The target is a RidA family protein from Chloroflexota.

Target sequence: MPKEVIAPTNVHAARGYAHAYRVVNTIYLAGQVGINPTGQLVGQDDVAVQCDQAYENIKRVLEAAGATMSDVVKITQYFKNIEDLAKIREVRKKHFGDHYPAATAVQVASLAMPDLLIEVEAIAVIDS

Starting binder: MTKEERVEAILRAALEKRGLPEAAEAATVRRVPGEDDNLTIIGPPEVAPVPEEVYPEYMAVVRS

This is the structural model for those sequences.
């Protein structure tokens, strides 16, 4: 079986989806948002706080899969308001340091819940 | 019983009841290195999300 589901307990519950699949050395993560491990929104009206939690969630899913943030090769950032891209620059530097994944940023009409300001989708590749 | 063994037992029993004995046998619950009792479920696709019928019991163990 070439694919494995990864279901960490230190991220919010994934209802109706999986947090990640690992296929050989590639990890496909579900999009992550500003929801803490108990399922509560953090950073009401604060895209930087929501972004920080979203990246912390990504990190936790990656650790459960045996990977790290330096293994991330692609991110897609979905913004409610694209002007918020400038506001999360320091948050991305905090989580990625000198690593620069391929990156997309787009504005969307809606995210899954009305108070969400950002969602981040990642793909990671482990060098074996 | 360790926390990971308790979670594994709950998950395996639920999968067996659903007629998925191969997934039950393949389900693995491991500790994630780090600060706390962080666990992960790993296995074939059927092992997650945790079956709804045992979700309260599963969460009670995870949070204990």
């Amino acid at each position: 079986m070439p694919k494995e589901v990864i279901a960490p307990t230190n991220v919010h519950a994934a209802r109706g989806y999986a947090h990640a699949y690992r296929v050989v050395n590639t990890i496909y993560l579900a999009g992550q948002v500003g929801i803490n491990p108990t399922g509560q929104l953090v950073g009401q009206d604060d895209v930087a706080v929501q972004c920080d939690q979203a990246y912390e969630n990504i990190k936790r899913v990656l650790e459960a899969a045996g990977a790290t943030m330096s293994d991330v090769v692609k991110i897609t950032q979905y913004f409610k308001n694209i002007e918020d891209l400038a506001k999360i620059r320091e948050v991305r530097k905090k989580h990625f340091g000198d690593h620069y994944p391929a990156a997309t940023a787009v504005q969307v009409a809606s995210l899954a819940m009305p108070d969400l300001l950002i969602e981040v989708e990642a793909i990671a590749v482990i060098d074996s | 019983m360790t926390k990971e063994e308790r979670v594994e037992a709950i998950l395996r029993a639920a999968l067996e009841k659903r007629g998925l004995p191969e997934a039950a046998e393949a389900a693995t619950v491991r500790r994630v290195p780090g600060e706390d009792d962080n666990l992960t479920i790993i296995g074939p696709p059927e092992v997650a999300p945790v079956p709804e019928e045992v979700y309260p019991e599963y969460m009670a163990v995870v949070r204990s």

Every structure and every effect on binding described here was computed, not measured.

The first variant, T40A, left predicted affinity about the same. On the binder's second strand, Thr40 had hydrogen-bonded to the backbone of target Ala7 and rested against Pro8 and Ala64. Alanine kept only the Ala64 contact, while binder Tyr55 gained one with target Ala13. The hydroxyl seemed dispensable, but the starting sequence remained the working design.

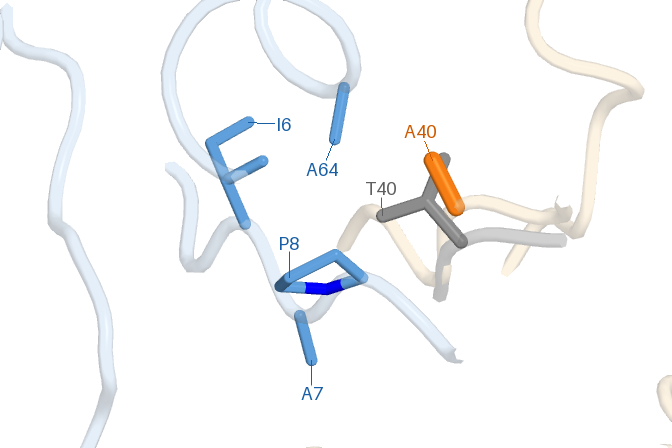
T40A near target Ala7, Pro8 and Ala64, with the old side chain in gray, the new one in orange and target residues in blue. In every panel, a dashed line is a polar contact in that particular model; only those that persist from model to model count as bonds in the text.

I42Q was computed to be unfavorable. Ile42, on the same strand, had lain against target Glu4 and Ile6, and with glutamine the complex could not be modelled reliably. A branched hydrocarbon probably covers this surface better than a polar amide does.

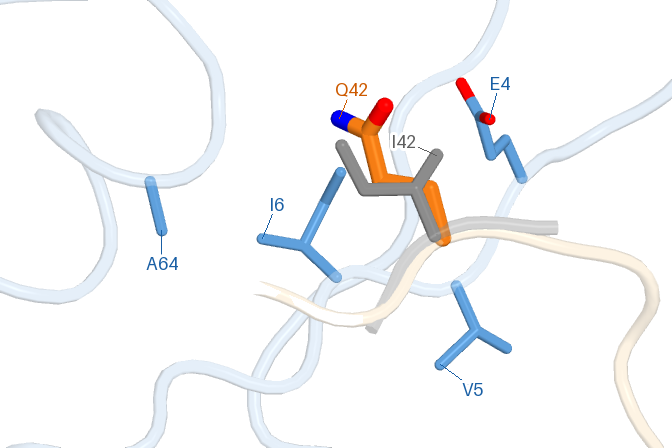
I42Q beside target Glu4, Val5 and Ile6.

With E35D+T40A+P49A, predicted affinity was higher, and this became the working design. The shorter loop residue Asp35 just reached target Asn10, and Ala40 again kept only Ala64. In the binder's third helix, Ala49 gave up proline's faint contacts, while Glu52 now met target Arg15 and hydrogen-bonded to the Gly16 backbone, and Tyr55 shifted from Arg15 to Ala13. Since T40A alone had been neutral, the gain probably involved one or both of the other mutations.

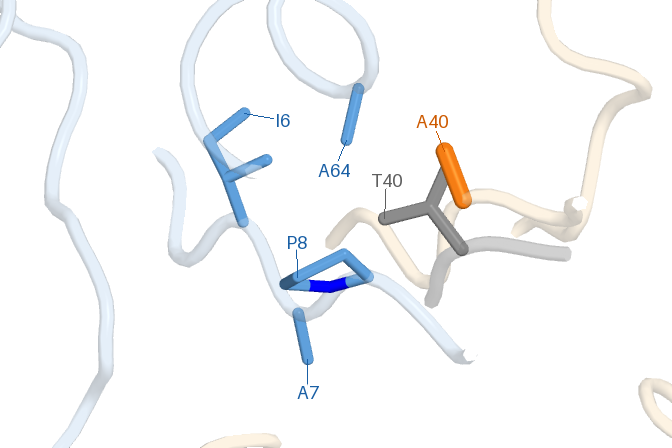
T40A with target Ala7, Pro8 and Ala64.

R30I+V32A+G43L lowered predicted affinity and gave no trustworthy binding arrangement. Binder Arg30 had hydrogen-bonded to the backbone of target Ala64, which an isoleucine side chain cannot do, and Val32 had covered Glu63 and Ala64. Gly43 had paired with target Val5, backbone to backbone. Any of the three changes could have been responsible.

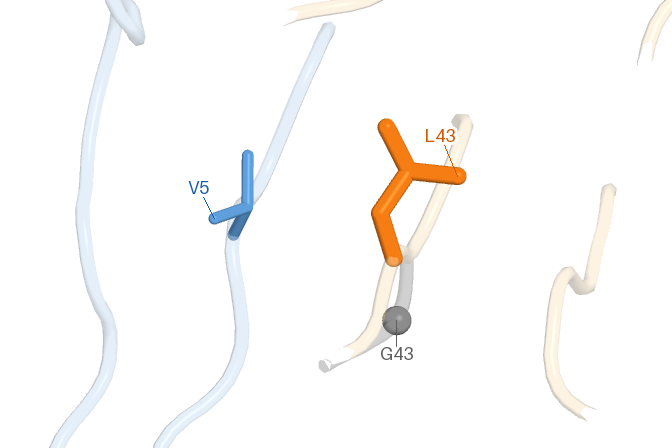
G43L opposite target Val5.

D36P+Y55R was computed to be favorable and was carried forward. Arg55 preserved the tyrosine's contact with target Ala13 and added a hydrogen bond to the Val11 backbone, a natural role for a long side chain tipped with donors. Position 36 made no lasting target contact before or after, though proline may have stiffened its loop, so the credit could not be divided.

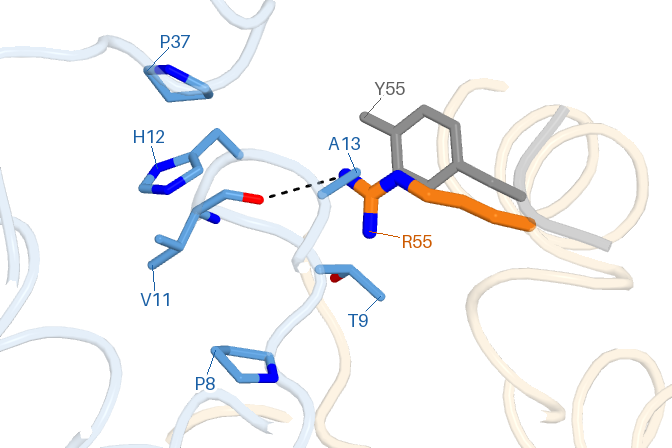
Y55R near target Val11, His12 and Ala13.

Predicted affinity fell sharply with I41V+G43R+R55E, and the binder's placement became uncertain. Ile41 and Gly43 had formed backbone pairs with target Ala7 and Val5, with the isoleucine also leaning on Ala7. Glutamate at 55 could not donate arginine's hydrogen bond to target Val11, one plausible cost among several.

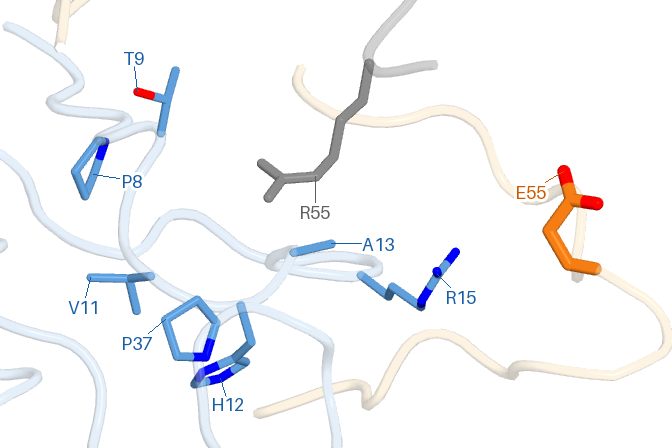
R55E, overlaid on the earlier design's pose, near target Val11, Ala13 and Arg15.

A27V raised predicted affinity and joined the working design. Neither alanine nor valine at this binder loop position touched the target consistently, so the contacts did not explain the gain. Valine may have supported the binder's own fold.

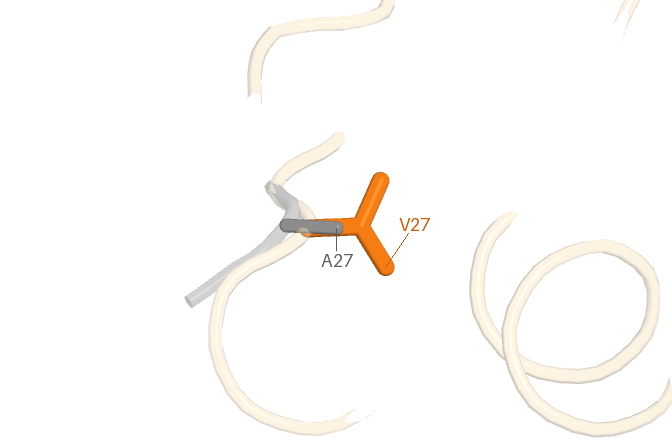
A27V, with no target residue close enough to show.

V32Y was computed to be unfavorable. Tyrosine retained the valine's contacts with target Glu63 and Ala64 and even added a hydrogen bond to Asn10. The contacts thus gave no clear reason, although the ring may have been too bulky for this binder loop.

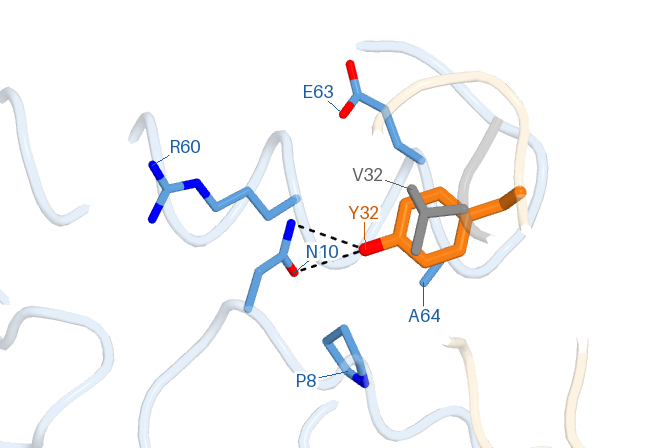
V32Y among target Asn10, Glu63 and Ala64.

P33D+I42E+G43L gave a much lower predicted affinity. Glu42 formed a salt bridge with target Arg22 and touched Ile6, but brought its negative charge close to Glu4, where isoleucine had packed. Leu43 preserved the backbone pairing with Val5, and Asp33 lost proline's slight contact with Glu63. Binder Asp35 and Asn38 also lost hydrogen bonds to target Asn10 and Thr9. Both charge repulsion and a disturbed loop may have contributed.

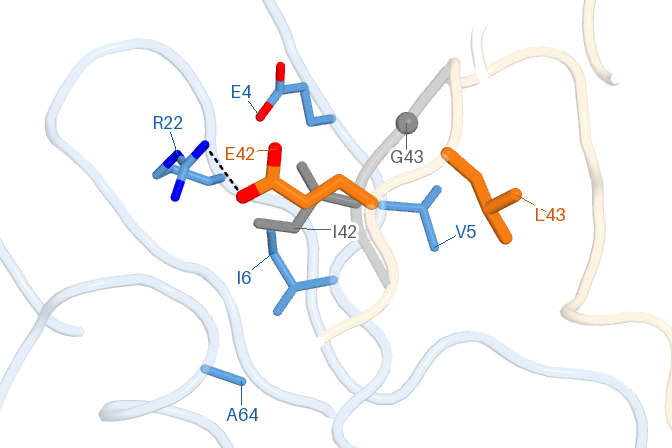
I42E and G43L near target Glu4, Val5, Ile6 and Arg22.

For P33K+E52M+R55M, predicted affinity was lower. The methionines still lay against target Arg15 and Ala13, but the salt bridge from binder Glu52 to Arg15 and the hydrogen bond from Arg55 to Val11 were gone. Lys33 found no stable partner. Nonpolar contact alone appeared to be a poor substitute along this target loop.

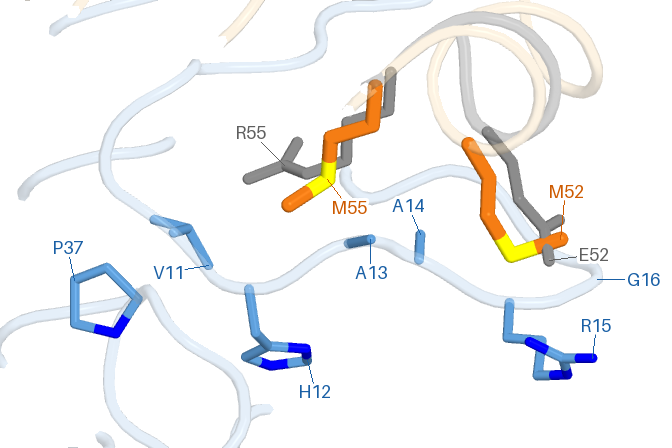
R55M and E52M along target Val11, Ala13 and Arg15.

A48I+R55D was computed to be strongly unfavorable. In the third helix, Ile48 extended alanine's contact with target Val5 to Ala18 and Tyr21. The short Asp55, however, held neither Val11 nor Ala13, and binder Glu52 lost its salt bridge. Either the extra packing failed to compensate, or isoleucine itself crowded the site.

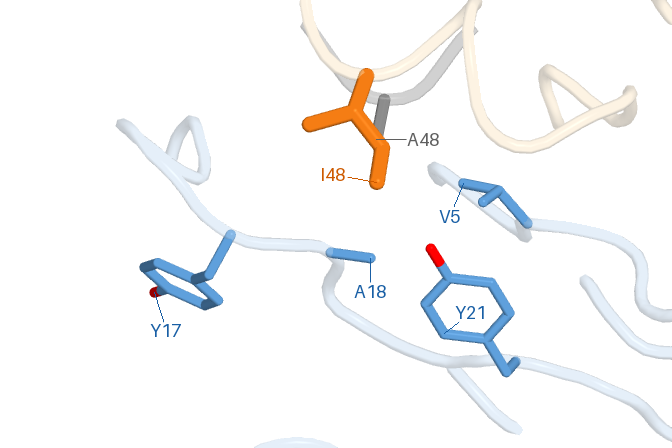
A48I facing target Val5, Ala18 and Tyr21.

On its own, E52L lowered predicted affinity greatly. Glutamate had lain along target Arg15 and paired with its charge, whereas leucine only grazed Ala13. Binder Leu39 and Ile41 gained contact with target Thr9, but the hydrogen bonds from Asp35 and Asn38 disappeared. A polar, acidic residue seemed to suit this spot and to help position the wider interface.

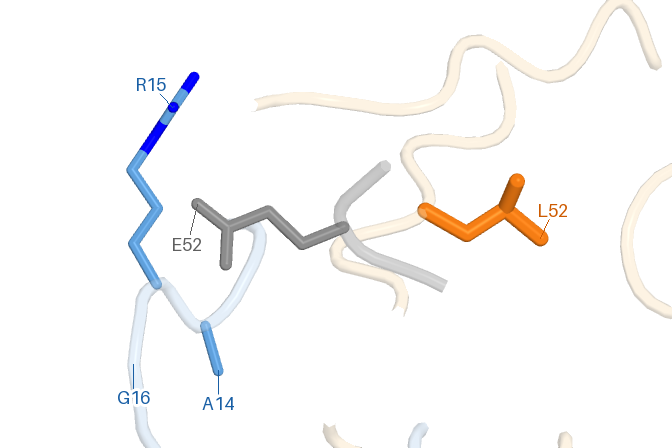
E52L near target Ala14, Arg15 and Gly16.

N38H+I41V+M59F also came out far lower in predicted affinity, with no dependable model of the complex. Binder Asn38 had hydrogen-bonded to target Thr9, Met59 had rested on that same threonine, and Ile41 on Ala7. Two new rings may have crowded Thr9 while valine covered Ala7 less well.

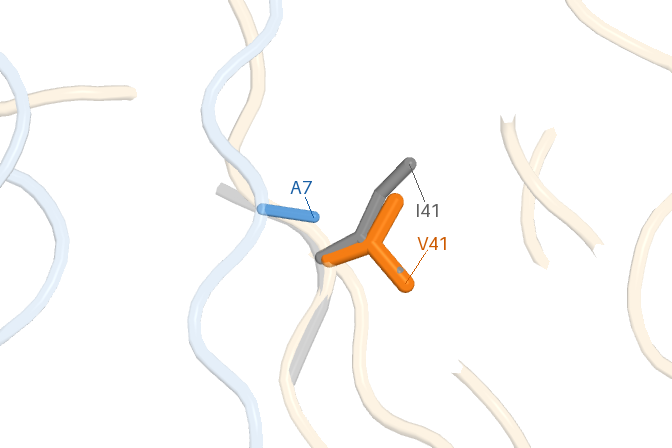
I41V opposite target Ala7.

P51A was computed to be strongly favorable and entered the working design. Position 51 had no persistent target contact in either form. Binder Val32 even lost its contact with target Ala64, and Glu52 its salt bridge to Arg15, showing that this bridge was not essential. The contacts did not account for the gain, but alanine restores the backbone NH that proline lacks and may have steadied the third helix.

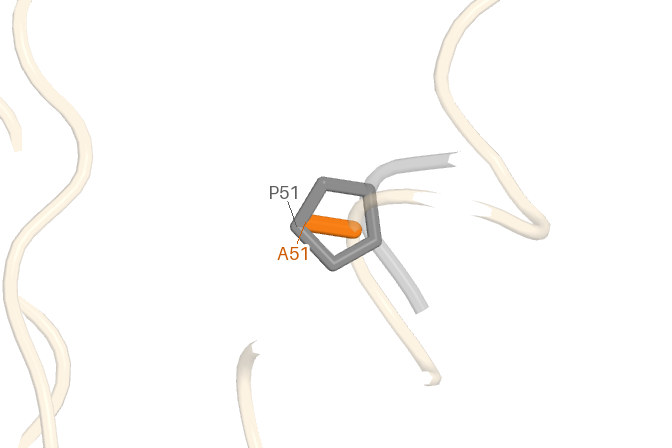
P51A, with no target residue near enough to draw.

R55Q+M59E reduced predicted affinity. Gln55 stayed on target Ala13 but exchanged the hydrogen bond to Val11 for one to Arg15, and the charged Glu59 scarcely reached Thr9, which methionine had covered. The binder's loop formed new hydrogen bonds around target Thr9 and Asn10, while Leu39 lost a backbone pairing with Thr9. The new bonds apparently did not repay the losses.

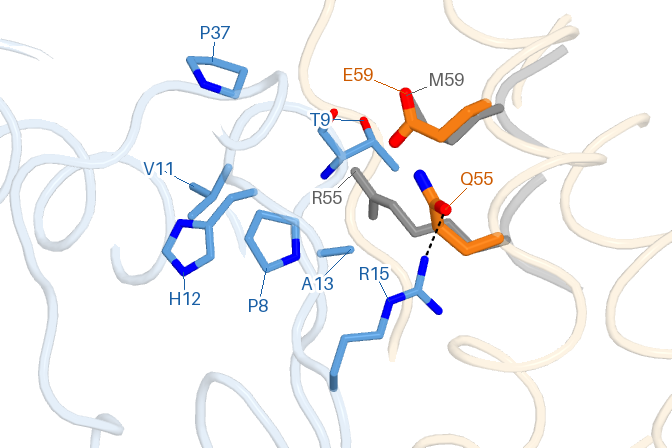
R55Q and M59E near target Thr9, Val11, Ala13 and Arg15.

Predicted affinity was much lower for N38H+G43R+A48G. His38 made additional contacts with target Thr9, and Arg43 leaned on Val5 while keeping the backbone pairing. Gly48, however, lost alanine's hold on Val5, and binder Arg55 and Tyr58 lost their links to target Val11 and Thr9. Glycine's flexibility may have loosened the helix, though its effect was not isolated.

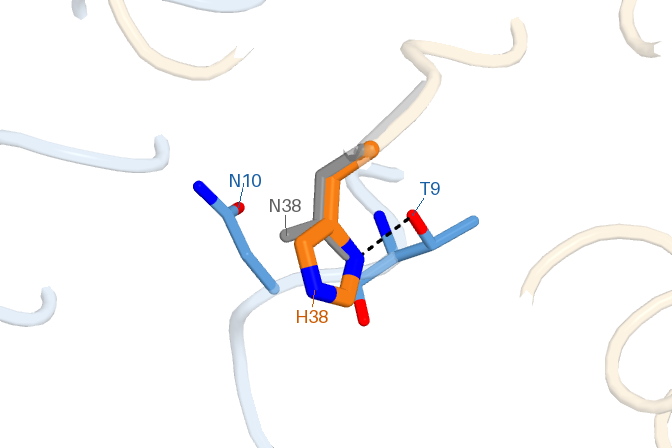
N38H beside target Thr9 and Asn10.

V32N+G43V was computed to be unfavorable. Asn32 brushed several target residues without matching valine's firm contact with Glu63. Val43 added packing on target Val5, but binder Tyr58 left Thr9. Every replacement of Gly43 had accompanied a loss, hinting at a need for glycine, though always alongside other mutations.

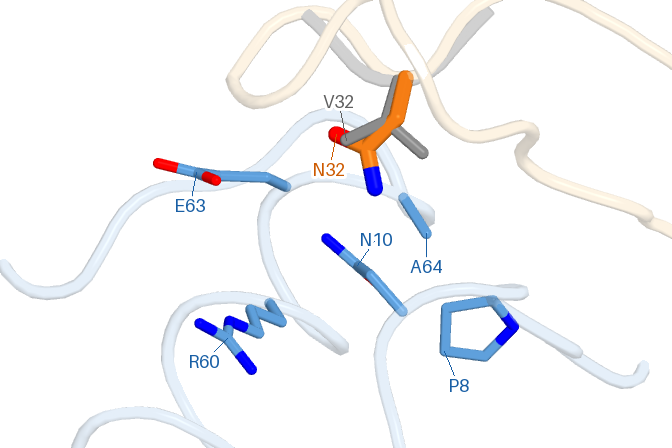
V32N near target Pro8, Asn10, Glu63 and Ala64.

A40M gave a lower predicted affinity. Methionine reached target Pro8 as well as Ala64, but binder Val32 lost Glu63 and Arg55 lost its hydrogen bond to Val11. Given that threonine and alanine had performed alike, this site probably had room only for a small side chain.

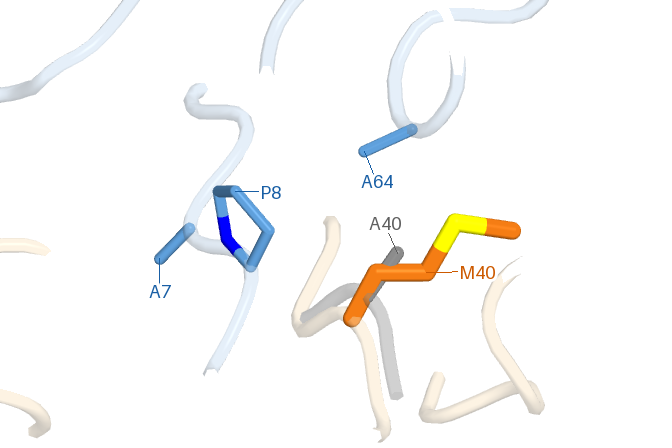
A40M between target Pro8 and Ala64.

With I41W+R55H+M59T, predicted affinity dropped. Trp41 kept the backbone pairing with target Ala7 and spread onto Val5, while binder Ala48 lost its own contact there, perhaps displaced by the ring. His55 touched target Ala13 without bonding to Val11, and the shorter Thr59 hardly met Thr9.

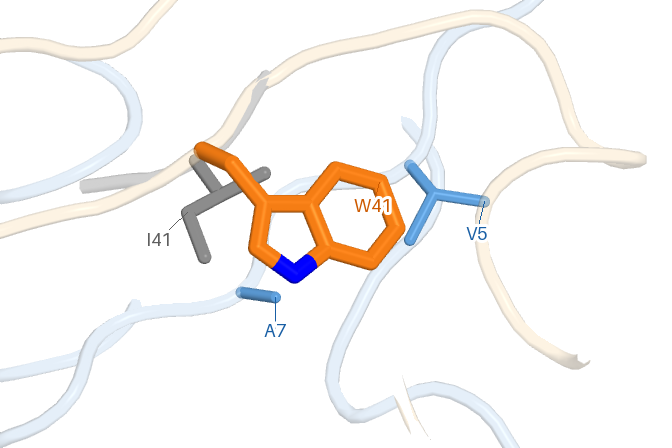
I41W against target Val5 and Ala7.

The best design overall combined A27V+E35D+D36P+T40A+P49A+P51A+Y55R. Its predicted affinity was much higher than that of the starting binder, and its interface was modelled with confidence.

Final binder: MTKEERVEAILRAALEKRGLPEAAEAVTVRRVPGDPDNLAIIGPPEVAAVAEEVRPEYMAVVRS

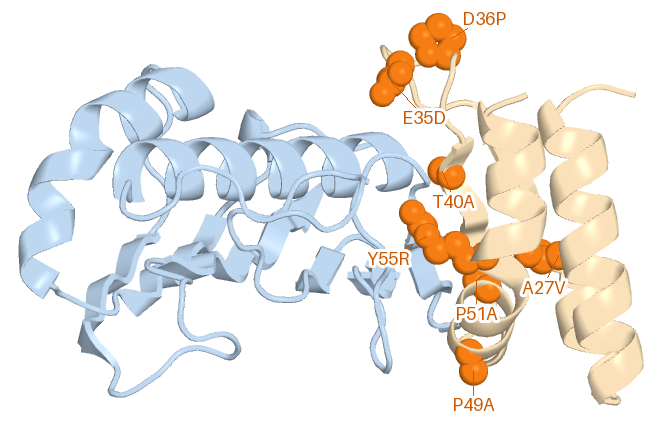
The final complex, with the target in pale blue, the binder in pale orange and the side chains that differ from the start as orange spheres.

For this target, the predictions favored a binder strand whose Leu39, Ile41 and Gly43 paired through their backbones with target Thr9, Ala7 and Val5. They preferred a small side chain at binder position 40 and a nonpolar isoleucine at 42, next to target Glu4. Nearby, the compact Val32 rested on target Glu63, Arg30 bonded to the Ala64 backbone, and Asp35 and Asn38 supplied hydrogen bonds to Asn10 and Thr9.

Along the third helix, the predictions favored glutamate at 52, facing target Arg15 and Gly16, and arginine at 55, reaching the Val11 backbone, although position 55 was only ever changed together with others. Binder Pro45 and Ala48 provided compact packing on target Tyr21 and Val5, and Tyr58, Met59 and Val62 surrounded Thr9. Away from the target, Val27 and especially Ala51 improved predicted affinity, possibly through the binder's own structure.

The changes to avoid, by these predictions, were bulk at binder positions 32 and 40, a polar residue at 42 and a hydrophobic one at 52. Replacing Gly43 or Arg55 was disfavored too, on evidence from combined mutations only. Additional contacts often came with lower predicted affinity, so a new contact was best judged alongside what the rest of the interface had lost.